Student: How does a nanobody grip a surface where greasy side chains lie among charged ones? That is the problem posed by this site on a plasmid stabilization system protein from Clostridia.

The target sequence: MKIIFSKQALKFLSLQDAKTAKRIIDAIENNLSEKPFKGDIKVLKGREELRLRVGNIRVIFTVKGNEVHILTIGYRGDVYK

The starting nanobody: QVQLQESGGGLVQAGGSLRLSCAASERTDSIHTMGWFRQGPGKEREFAAAIIWKIGRTYYADSVKGRFTISRDNDKNTVYLQMNSLKPDDTAVYYCAAAEKIIVGGKFYESDANYWGQGTQVTVSS

This is the structural model for those sequences.
């Protein structure tokens, strides 16, 4: 699966220190690069979007063909708007 | 405008080493991946190596793994390609590329690159 990051996701990662950014990117790659997906994933109610939990970080994503689109990365509570 | 300038190309005997450099004219917050592509005689341009700026993660084409090492110097806006154990098949024009994406779980394609250098010739003699 090709993993594509939104502008918001890239901005969030840019604000983290390198260790935290690496932990988040590693979790996304390890859990979302191949089907079936791994990790703590939940389908968001009434949406096509999925949520991967990484400690106190939430990753909102969608799947389009062979692409995983990372829409939002943030702390719990912040990503649900 | 980001401009990429390669240097360090030249003629080297098989088994030798070269180090390529690629300096970016400015650092922008939008550049997330830098890397190298190469084009041998009569061949299509192909991926060689890439590095994710923020975290320093590297990726290599199978043909160069274990022989080439990509690295960065954040202070100089520069990426390097250390090429060891060079073979005649490594003869190519080497192009620096930069992308406004983080690319994981997939291949770094030419279409992913937003900026290109003009290329530097590497010739490996037998």
């Amino acid at each position: 699966m090709k993993i594509i990051f939104s502008k918001q996701a890239l901005k969030f990662l840019s604000l983290q220190d390198a260790k935290t950014a690496k932990r988040i990117i590693d979790a996304i790659e390890n859990n979302l690069s191949e089907k079936p997906f791994k990790g703590d994933i939940k389908v968001l109610k009434g949406r096509e979007e999925l949520r991967l939990r990484v400690g106190n970080i939430r990753v909102i994503f969608t799947v389009k063909g062979n692409e995983v689109h990372i829409l939002t990365i943030g702390y719990r509570g912040d990503v649900y708007k | 405008q980001v401009q990429l300038q390669e240097s360090g190309g030249g003629l080297v005997q098989a088994g030798g080493s070269l180090r390529l450099s690629c300096a970016a004219s400015e650092r922008t917050d939008s550049i997330h991946t830098m890397g190298w592509f190469r084009q041998g005689p009569g061949k299509e341009r192909e991926f060689a190596a890439a590095i994710i700026w923020k975290i320093g993660r590297t990726y290599y084409a199978d043909s160069v793994k274990g022989r080439f090492t990509i690295s960065r110097d954040n202070d100089k806006n520069t990426v390097y390609l250390q090429m060891n154990s060079l073979k005649p098949d490594d003869t190519a024009v080497y192009y620096c590329a930069a992308a406004e994406k983080i690319i994981v779980g997939g291949k770094f394609y030419e279409s992913d690159a937003n900026y290109w250098g003009q290329g530097t010739q590497v010739t490996v003699s037998s």

Tutor: It has to cover the nonpolar parts while accommodating the charges. The structures and binding effects that follow, however plausible, are computed rather than measured. Numbering is sequential along each chain, with no antibody scheme.

Student: The binder's Lys54, in CDR2, hydrogen-bonds to the backbone of target Ser14 and Gln16 and rests against Ser14 and Ala21. Judge methionine in place of Lys54: does predicted binding drop?

Tutor: Yes, it drops. Methionine touches target Leu13 and Ser14 but makes neither hydrogen bond, probably the cost of losing the amine. The starting design remains the incumbent, the best so far, on which each mutant is built.

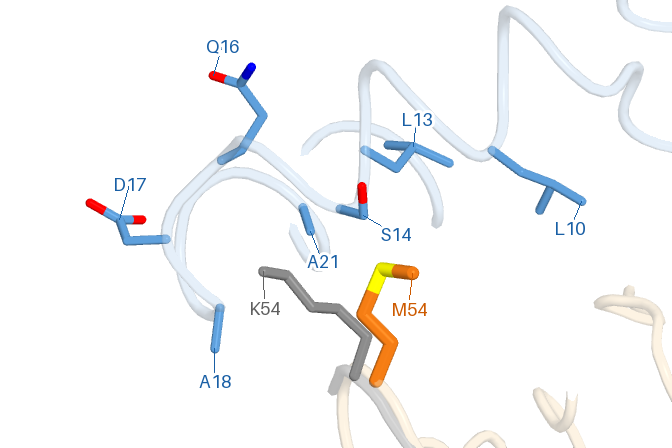
Methionine in place of Lys54 near target Leu13, Ser14 and Gln16, with the old side chain gray, the new orange and target residues blue. Dashes in these pictures mark polar contacts in a single prediction; a bond that most other predictions lack is treated as absent in the text.

Student: Tyr59, in CDR2, only grazes target Glu29. What happens with valine in place of Tyr59?

Tutor: Predicted binding improves, making this the incumbent. Valine has no lasting target contact, and binder Val104 leaves target Phe5, so the contacts don't explain the gain.

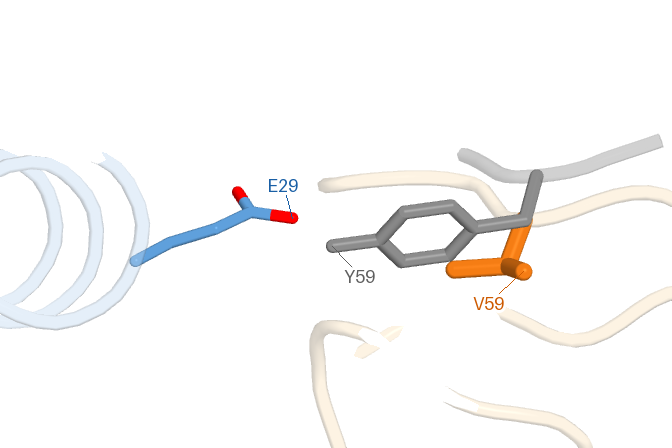
Valine in place of Tyr59, with target Glu29.

Student: Ile102, in CDR3, lies against target Phe5 and Leu10. Does phenylalanine in place of Ile102 weaken binding?

Tutor: Yes, sharply, in the prediction, and no reliable pose emerges. The ring may be too bulky for that nonpolar spot.

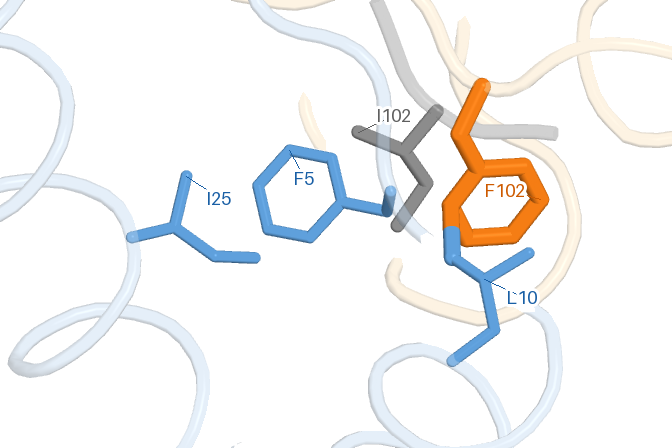
Phenylalanine in place of Ile102, with target Phe5, Leu10 and Ile25.

Student: Ile55, in CDR2, covers Ala21, Lys22 and Ile25 on a target helix, while Gly106, in CDR3, brushes target Met1 and Lys2. Judge valine in place of Ile55 with arginine in place of Gly106: does binding drop?

Tutor: Yes, the predicted drop is large, and the pose is uncertain. Valine may cover too little, or arginine may repel Lys2; the pair doesn't tell us which.

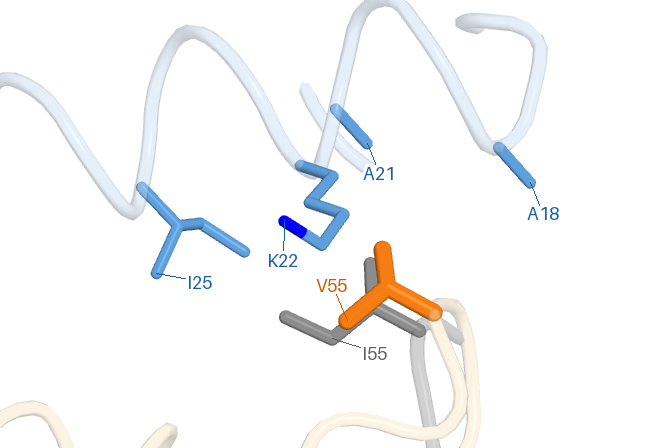
Valine in place of Ile55, with target Ala21, Lys22 and Ile25.

Student: Ile103, in CDR3, leans on target Lys2. What happens with valine in place of Ile103?

Tutor: Predicted binding stays about level, so the incumbent stands. Valine still touches Lys2, and binder Val104 regains target Phe5. The extra carbon seems dispensable.

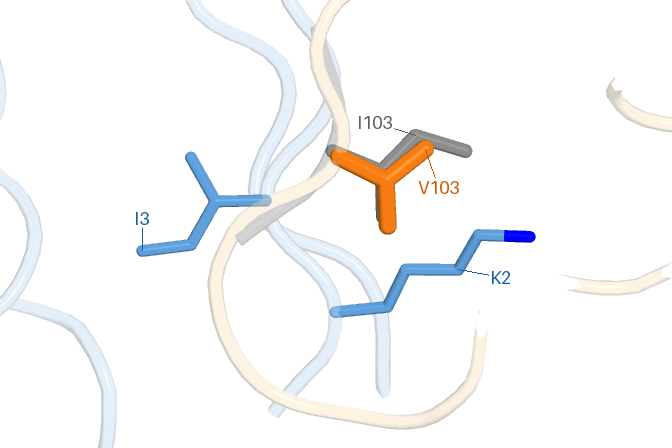
Valine in place of Ile103, with target Lys2 and Ile3.

Student: Lys54 bonds to the target backbone, and Ile55 sits on the helix. Does tyrosine in place of Lys54 with leucine in place of Ile55 weaken binding?

Tutor: Yes, greatly, by prediction, with no trustworthy pose. Losing the amine or shifting the branch point could each be responsible.

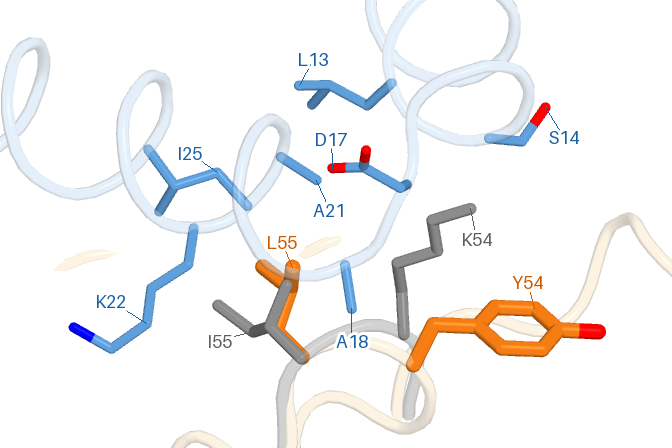
Tyrosine in place of Lys54 and leucine in place of Ile55, laid onto the earlier pose near target Ser14, Ala21 and Ile25.

Student: Judge isoleucine in place of Lys54 alone, where lysine reaches target Ser14 and Gln16: does binding drop?

Tutor: Yes, it is predicted to drop. Isoleucine touches only target Leu13. As with methionine, nonpolar contact apparently cannot repay the lost hydrogen bonds.

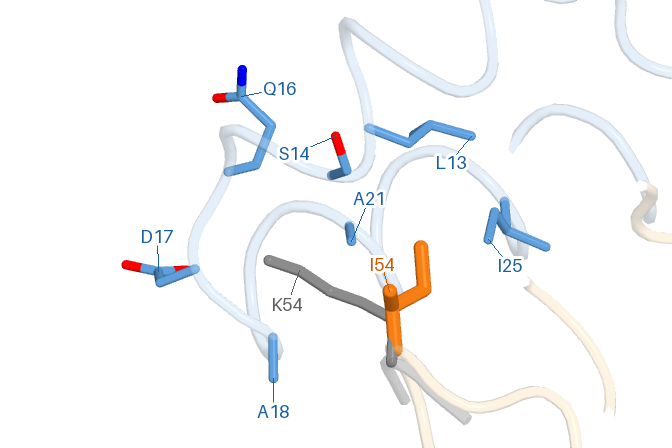
Isoleucine in place of Lys54, with target Leu13, Ser14 and Gln16.

Student: Gly106 skims target Met1 and Lys2. What happens with glutamate in place of Gly106?

Tutor: Predicted binding deteriorates. Glutamate finds no stable partner. Binder Val104 regains target Phe5 but loses its backbone hydrogen bond to Ile3, and binder Ile103 leaves Lys2. Glycine's flexibility may help shape this loop.

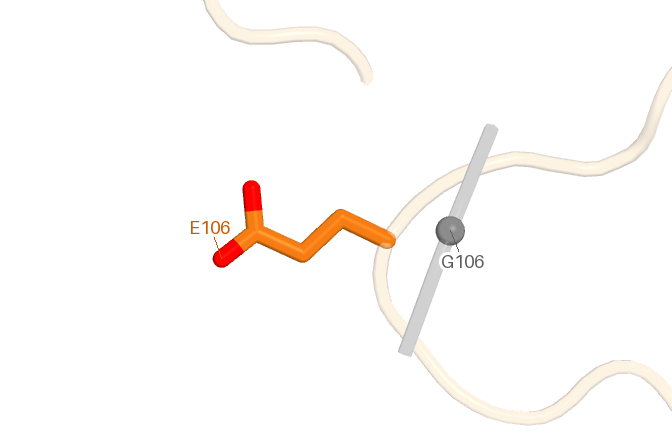
Glutamate in place of Gly106, with the old binder laid onto the new pose and no target residue close enough to draw.

Student: Ile103 meets target Lys2, and Gly105 lightly touches target Met1, Lys2, Glu29 and Ser33. Does threonine in place of Ile103 with tyrosine in place of Gly105 weaken binding?

Tutor: Yes, a large loss is predicted, without a dependable pose. Tyrosine may crowd the loop, though threonine's polarity could also contribute.

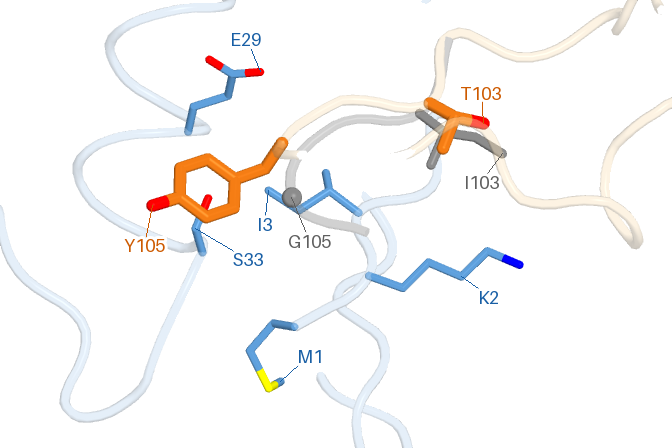
Threonine in place of Ile103 and tyrosine in place of Gly105, with target Met1, Lys2, Glu29 and Ser33.

Student: The incumbent's Lys101, in CDR3, scarcely reaches target Leu10. Judge glutamine in place of Lys101: does binding drop?

Tutor: No, predicted binding climbs steeply, and this becomes the incumbent. Glutamine lies against target Ile4 and Phe5 and hydrogen-bonds to the Phe5 backbone. Binder Ile102 gains target Ile25 and Val104 regains Phe5, although the Val104 bond to Ile3 and the Ile103 contact with Lys2 disappear, and binder Arg57 nears the like-charged target Lys22. A neutral amide probably suits this strand, and it removes a positive charge that started out near target Lys2.

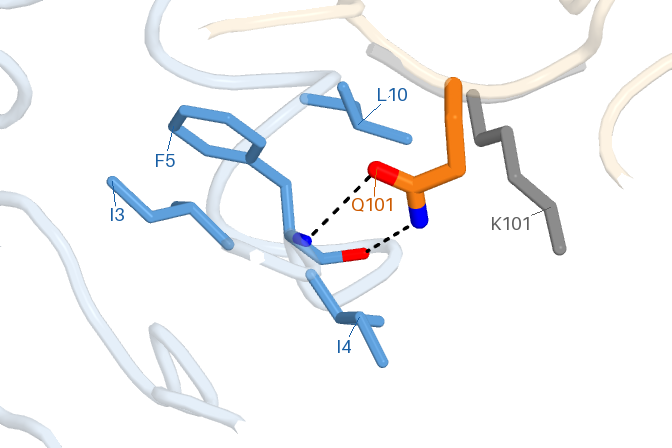
Glutamine in place of Lys101, with target Ile4, Phe5 and Leu10.

Student: Ile55 spans target Ala21, Lys22 and Ile25, and the binder's Asp112 forms a salt bridge with target Lys2. What happens with leucine in place of Ile55 and proline in place of Asp112?

Tutor: Predicted binding deteriorates badly. Leucine keeps only Ala21, and proline hardly reaches Lys2. Both packing and salt bridge suffer, so either mutation could be to blame.

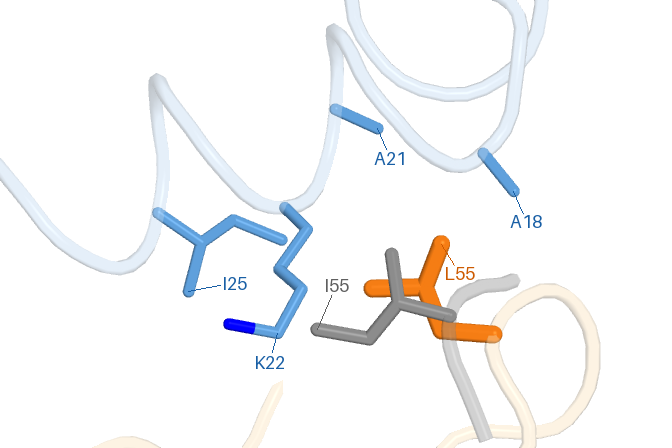
Leucine in place of Ile55, with target Ala21, Lys22 and Ile25.

Student: Arg57, in CDR2, forms salt bridges with target Asp26 and Glu29, close to Lys22. Does tyrosine in place of Arg57, with valine in place of the backbone-bonding Lys54, weaken binding?

Tutor: Yes, severely in the model, which finds no convincing pose. Both charged anchors go at once, so their shares are unclear.

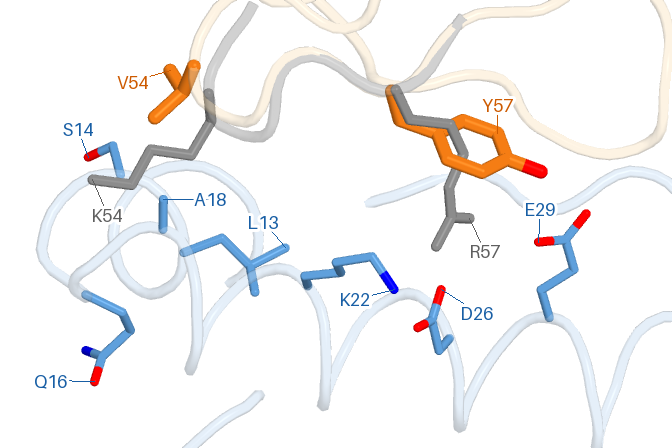
Valine in place of Lys54 and tyrosine in place of Arg57, laid onto the earlier pose near target Ser14, Gln16, Asp26 and Glu29.

Student: Judge isoleucine in place of Arg57 alone, at that spot between the target's acids and Lys22: does binding drop?

Tutor: Yes, predicted binding falls a long way. Isoleucine touches target Ala21 and Lys22, but the salt bridges vanish, as do both hydrogen bonds from binder Lys54. Arginine probably positions the whole loop, outweighing any repulsion from Lys22.

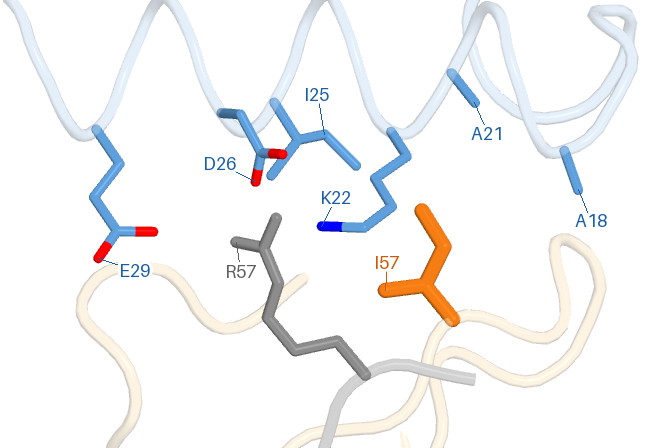
Isoleucine in place of Arg57, with target Lys22, Asp26 and Glu29.

Student: Val59 has no lasting contact, while Val104 lies on target Ile3, Phe5 and Glu29. What happens with tyrosine in place of Val59 and phenylalanine in place of Val104?

Tutor: Predicted binding improves, giving a new incumbent. Phenylalanine keeps those contacts and adds target Ile25, while the restored tyrosine touches and hydrogen-bonds to Glu29. The backbone of binder Gly105 loses a bond to Glu29, and that of Lys107 gains one to target Lys2. Fuller nonpolar coverage and tyrosine's bond may both help, but neither is isolated.

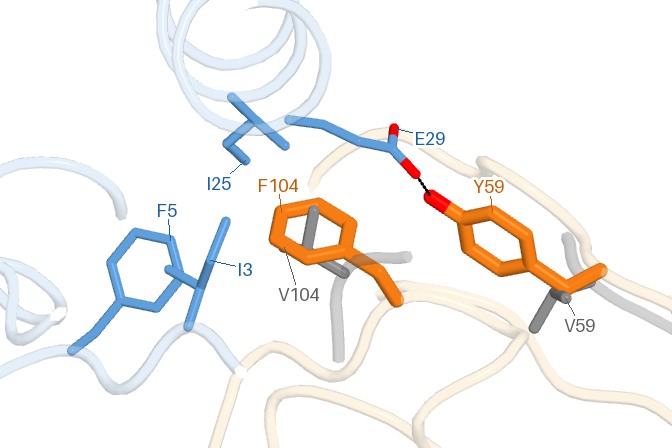
Tyrosine in place of Val59 and phenylalanine in place of Val104, with target Ile3, Phe5, Ile25 and Glu29.

Student: Gln101 bonds to the target's Phe5 backbone, and Ile102 touches target Phe5, Leu10 and Ile25. Does valine in place of Gln101 with tyrosine in place of Ile102 weaken binding?

Tutor: Yes, heavily, as predicted, with no credible pose. That echoes the earlier ring at 102, though losing the amide may matter too.

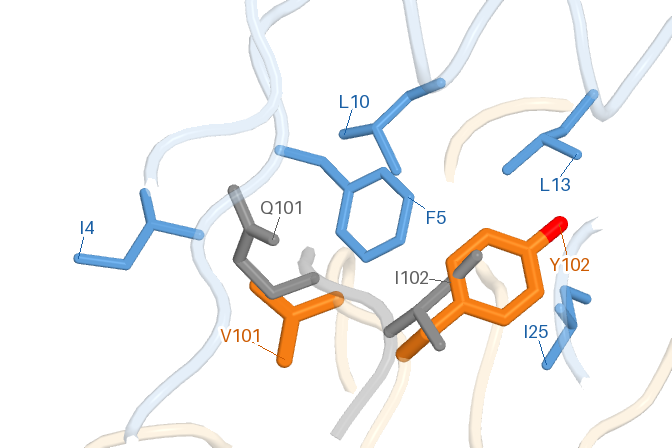
Valine in place of Gln101 and tyrosine in place of Ile102, with target Ile4, Phe5, Leu10 and Ile25.

Student: Phe104 covers target Ile3, Phe5, Ile25 and Glu29. Judge arginine in place of Phe104: does binding drop?

Tutor: Yes, the computed drop is steep and the pose unresolved. Despite nearby Glu29, this mostly greasy patch probably resists burying a charge.

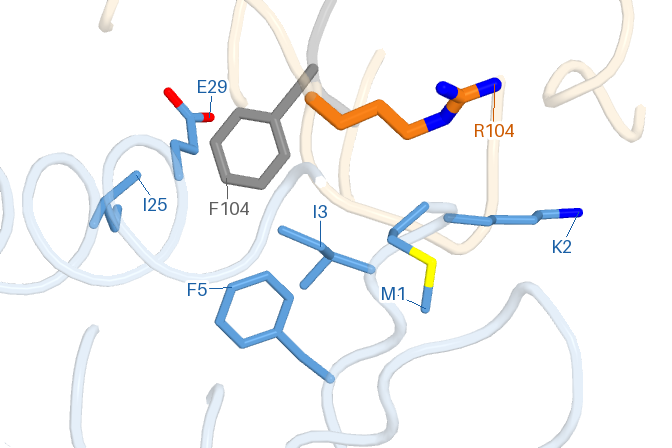
Arginine in place of Phe104, with target Ile3, Phe5, Ile25 and Glu29.

Student: Ile55 still rests on target Ala21, Lys22 and Ile25. What happens with phenylalanine in place of Ile55?

Tutor: Predicted binding deteriorates greatly. The ring touches the same residues, but binder Lys54 loses its packing against target Ser14, and Lys107 its bond to Lys2. The added bulk may nudge the binder out of position.

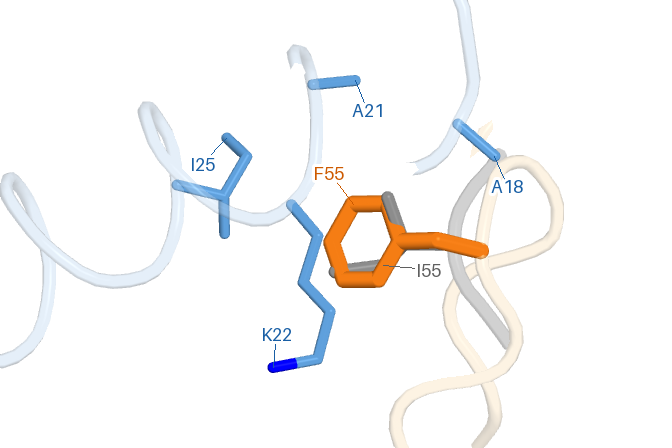
Phenylalanine in place of Ile55, with target Ala21, Lys22 and Ile25.

Student: Lys54 and Gln101 both hydrogen-bond to the target backbone. Does leucine in place of each weaken binding?

Tutor: Yes, the predicted loss is large. Leu54 touches target Leu13 and Ser14, Leu101 only skims Ile4, Phe5 and Leu10, and binder Lys107 loses its bond. Neither leucine side chain can hydrogen-bond, a likely cause, though their effects can't be separated.

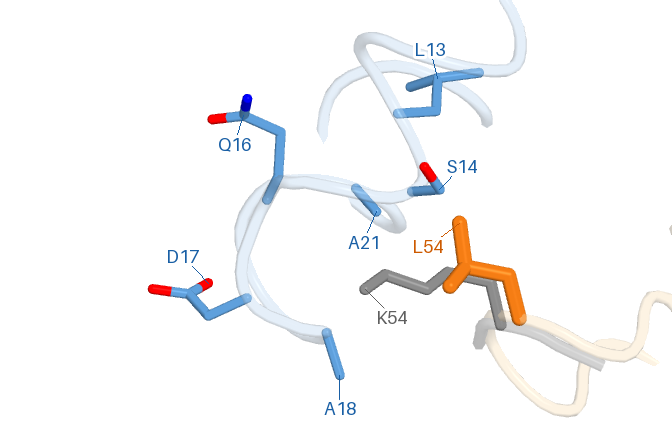
Leucine in place of Lys54, with target Leu13, Ser14 and Gln16.

Student: Which design comes out best overall?

Tutor: The incumbent carrying Gln101 and Phe104, with Tyr59 restored. It is predicted to bind far better than the start, through a confidently modelled interface.

Its sequence: QVQLQESGGGLVQAGGSLRLSCAASERTDSIHTMGWFRQGPGKEREFAAAIIWKIGRTYYADSVKGRFTISRDNDKNTVYLQMNSLKPDDTAVYYCAAAEQIIFGGKFYESDANYWGQGTQVTVSS

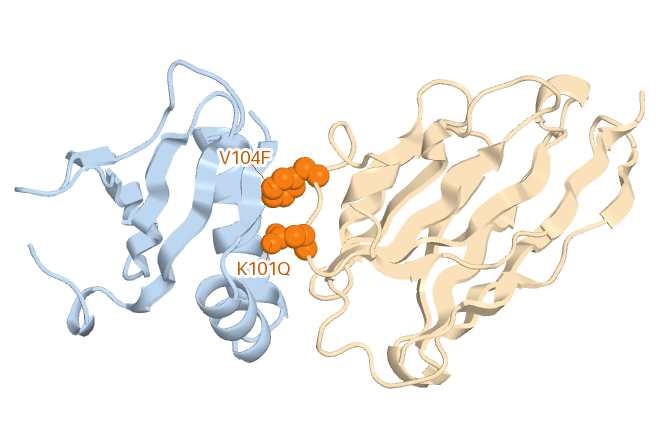
The whole final complex, target pale blue and binder pale orange, with the side chains changed from the start, Gln101 and Phe104, as orange spheres.

Student: So what does this target want from a binder?

Tutor: The predictions favor a fitted nonpolar center ringed by polar anchors. Isoleucines at binder positions 55 and 102 and phenylalanine at 104 converge on target Ile25, together also covering Ile3, Phe5, Leu10 and Ala21. Around them, binder Lys54 and Gln101 hydrogen-bond to the target backbone, Arg57 pairs with target Asp26 and Glu29, and Asp112 with target Lys2. Binder Tyr59 can bond to Glu29, though its own benefit is uncertain.

They argue against nonpolar replacements at 54 and 57, rings at 55 and 102, a positive charge at 101 or 104 and, more tentatively, replacing the glycines at 105 and 106.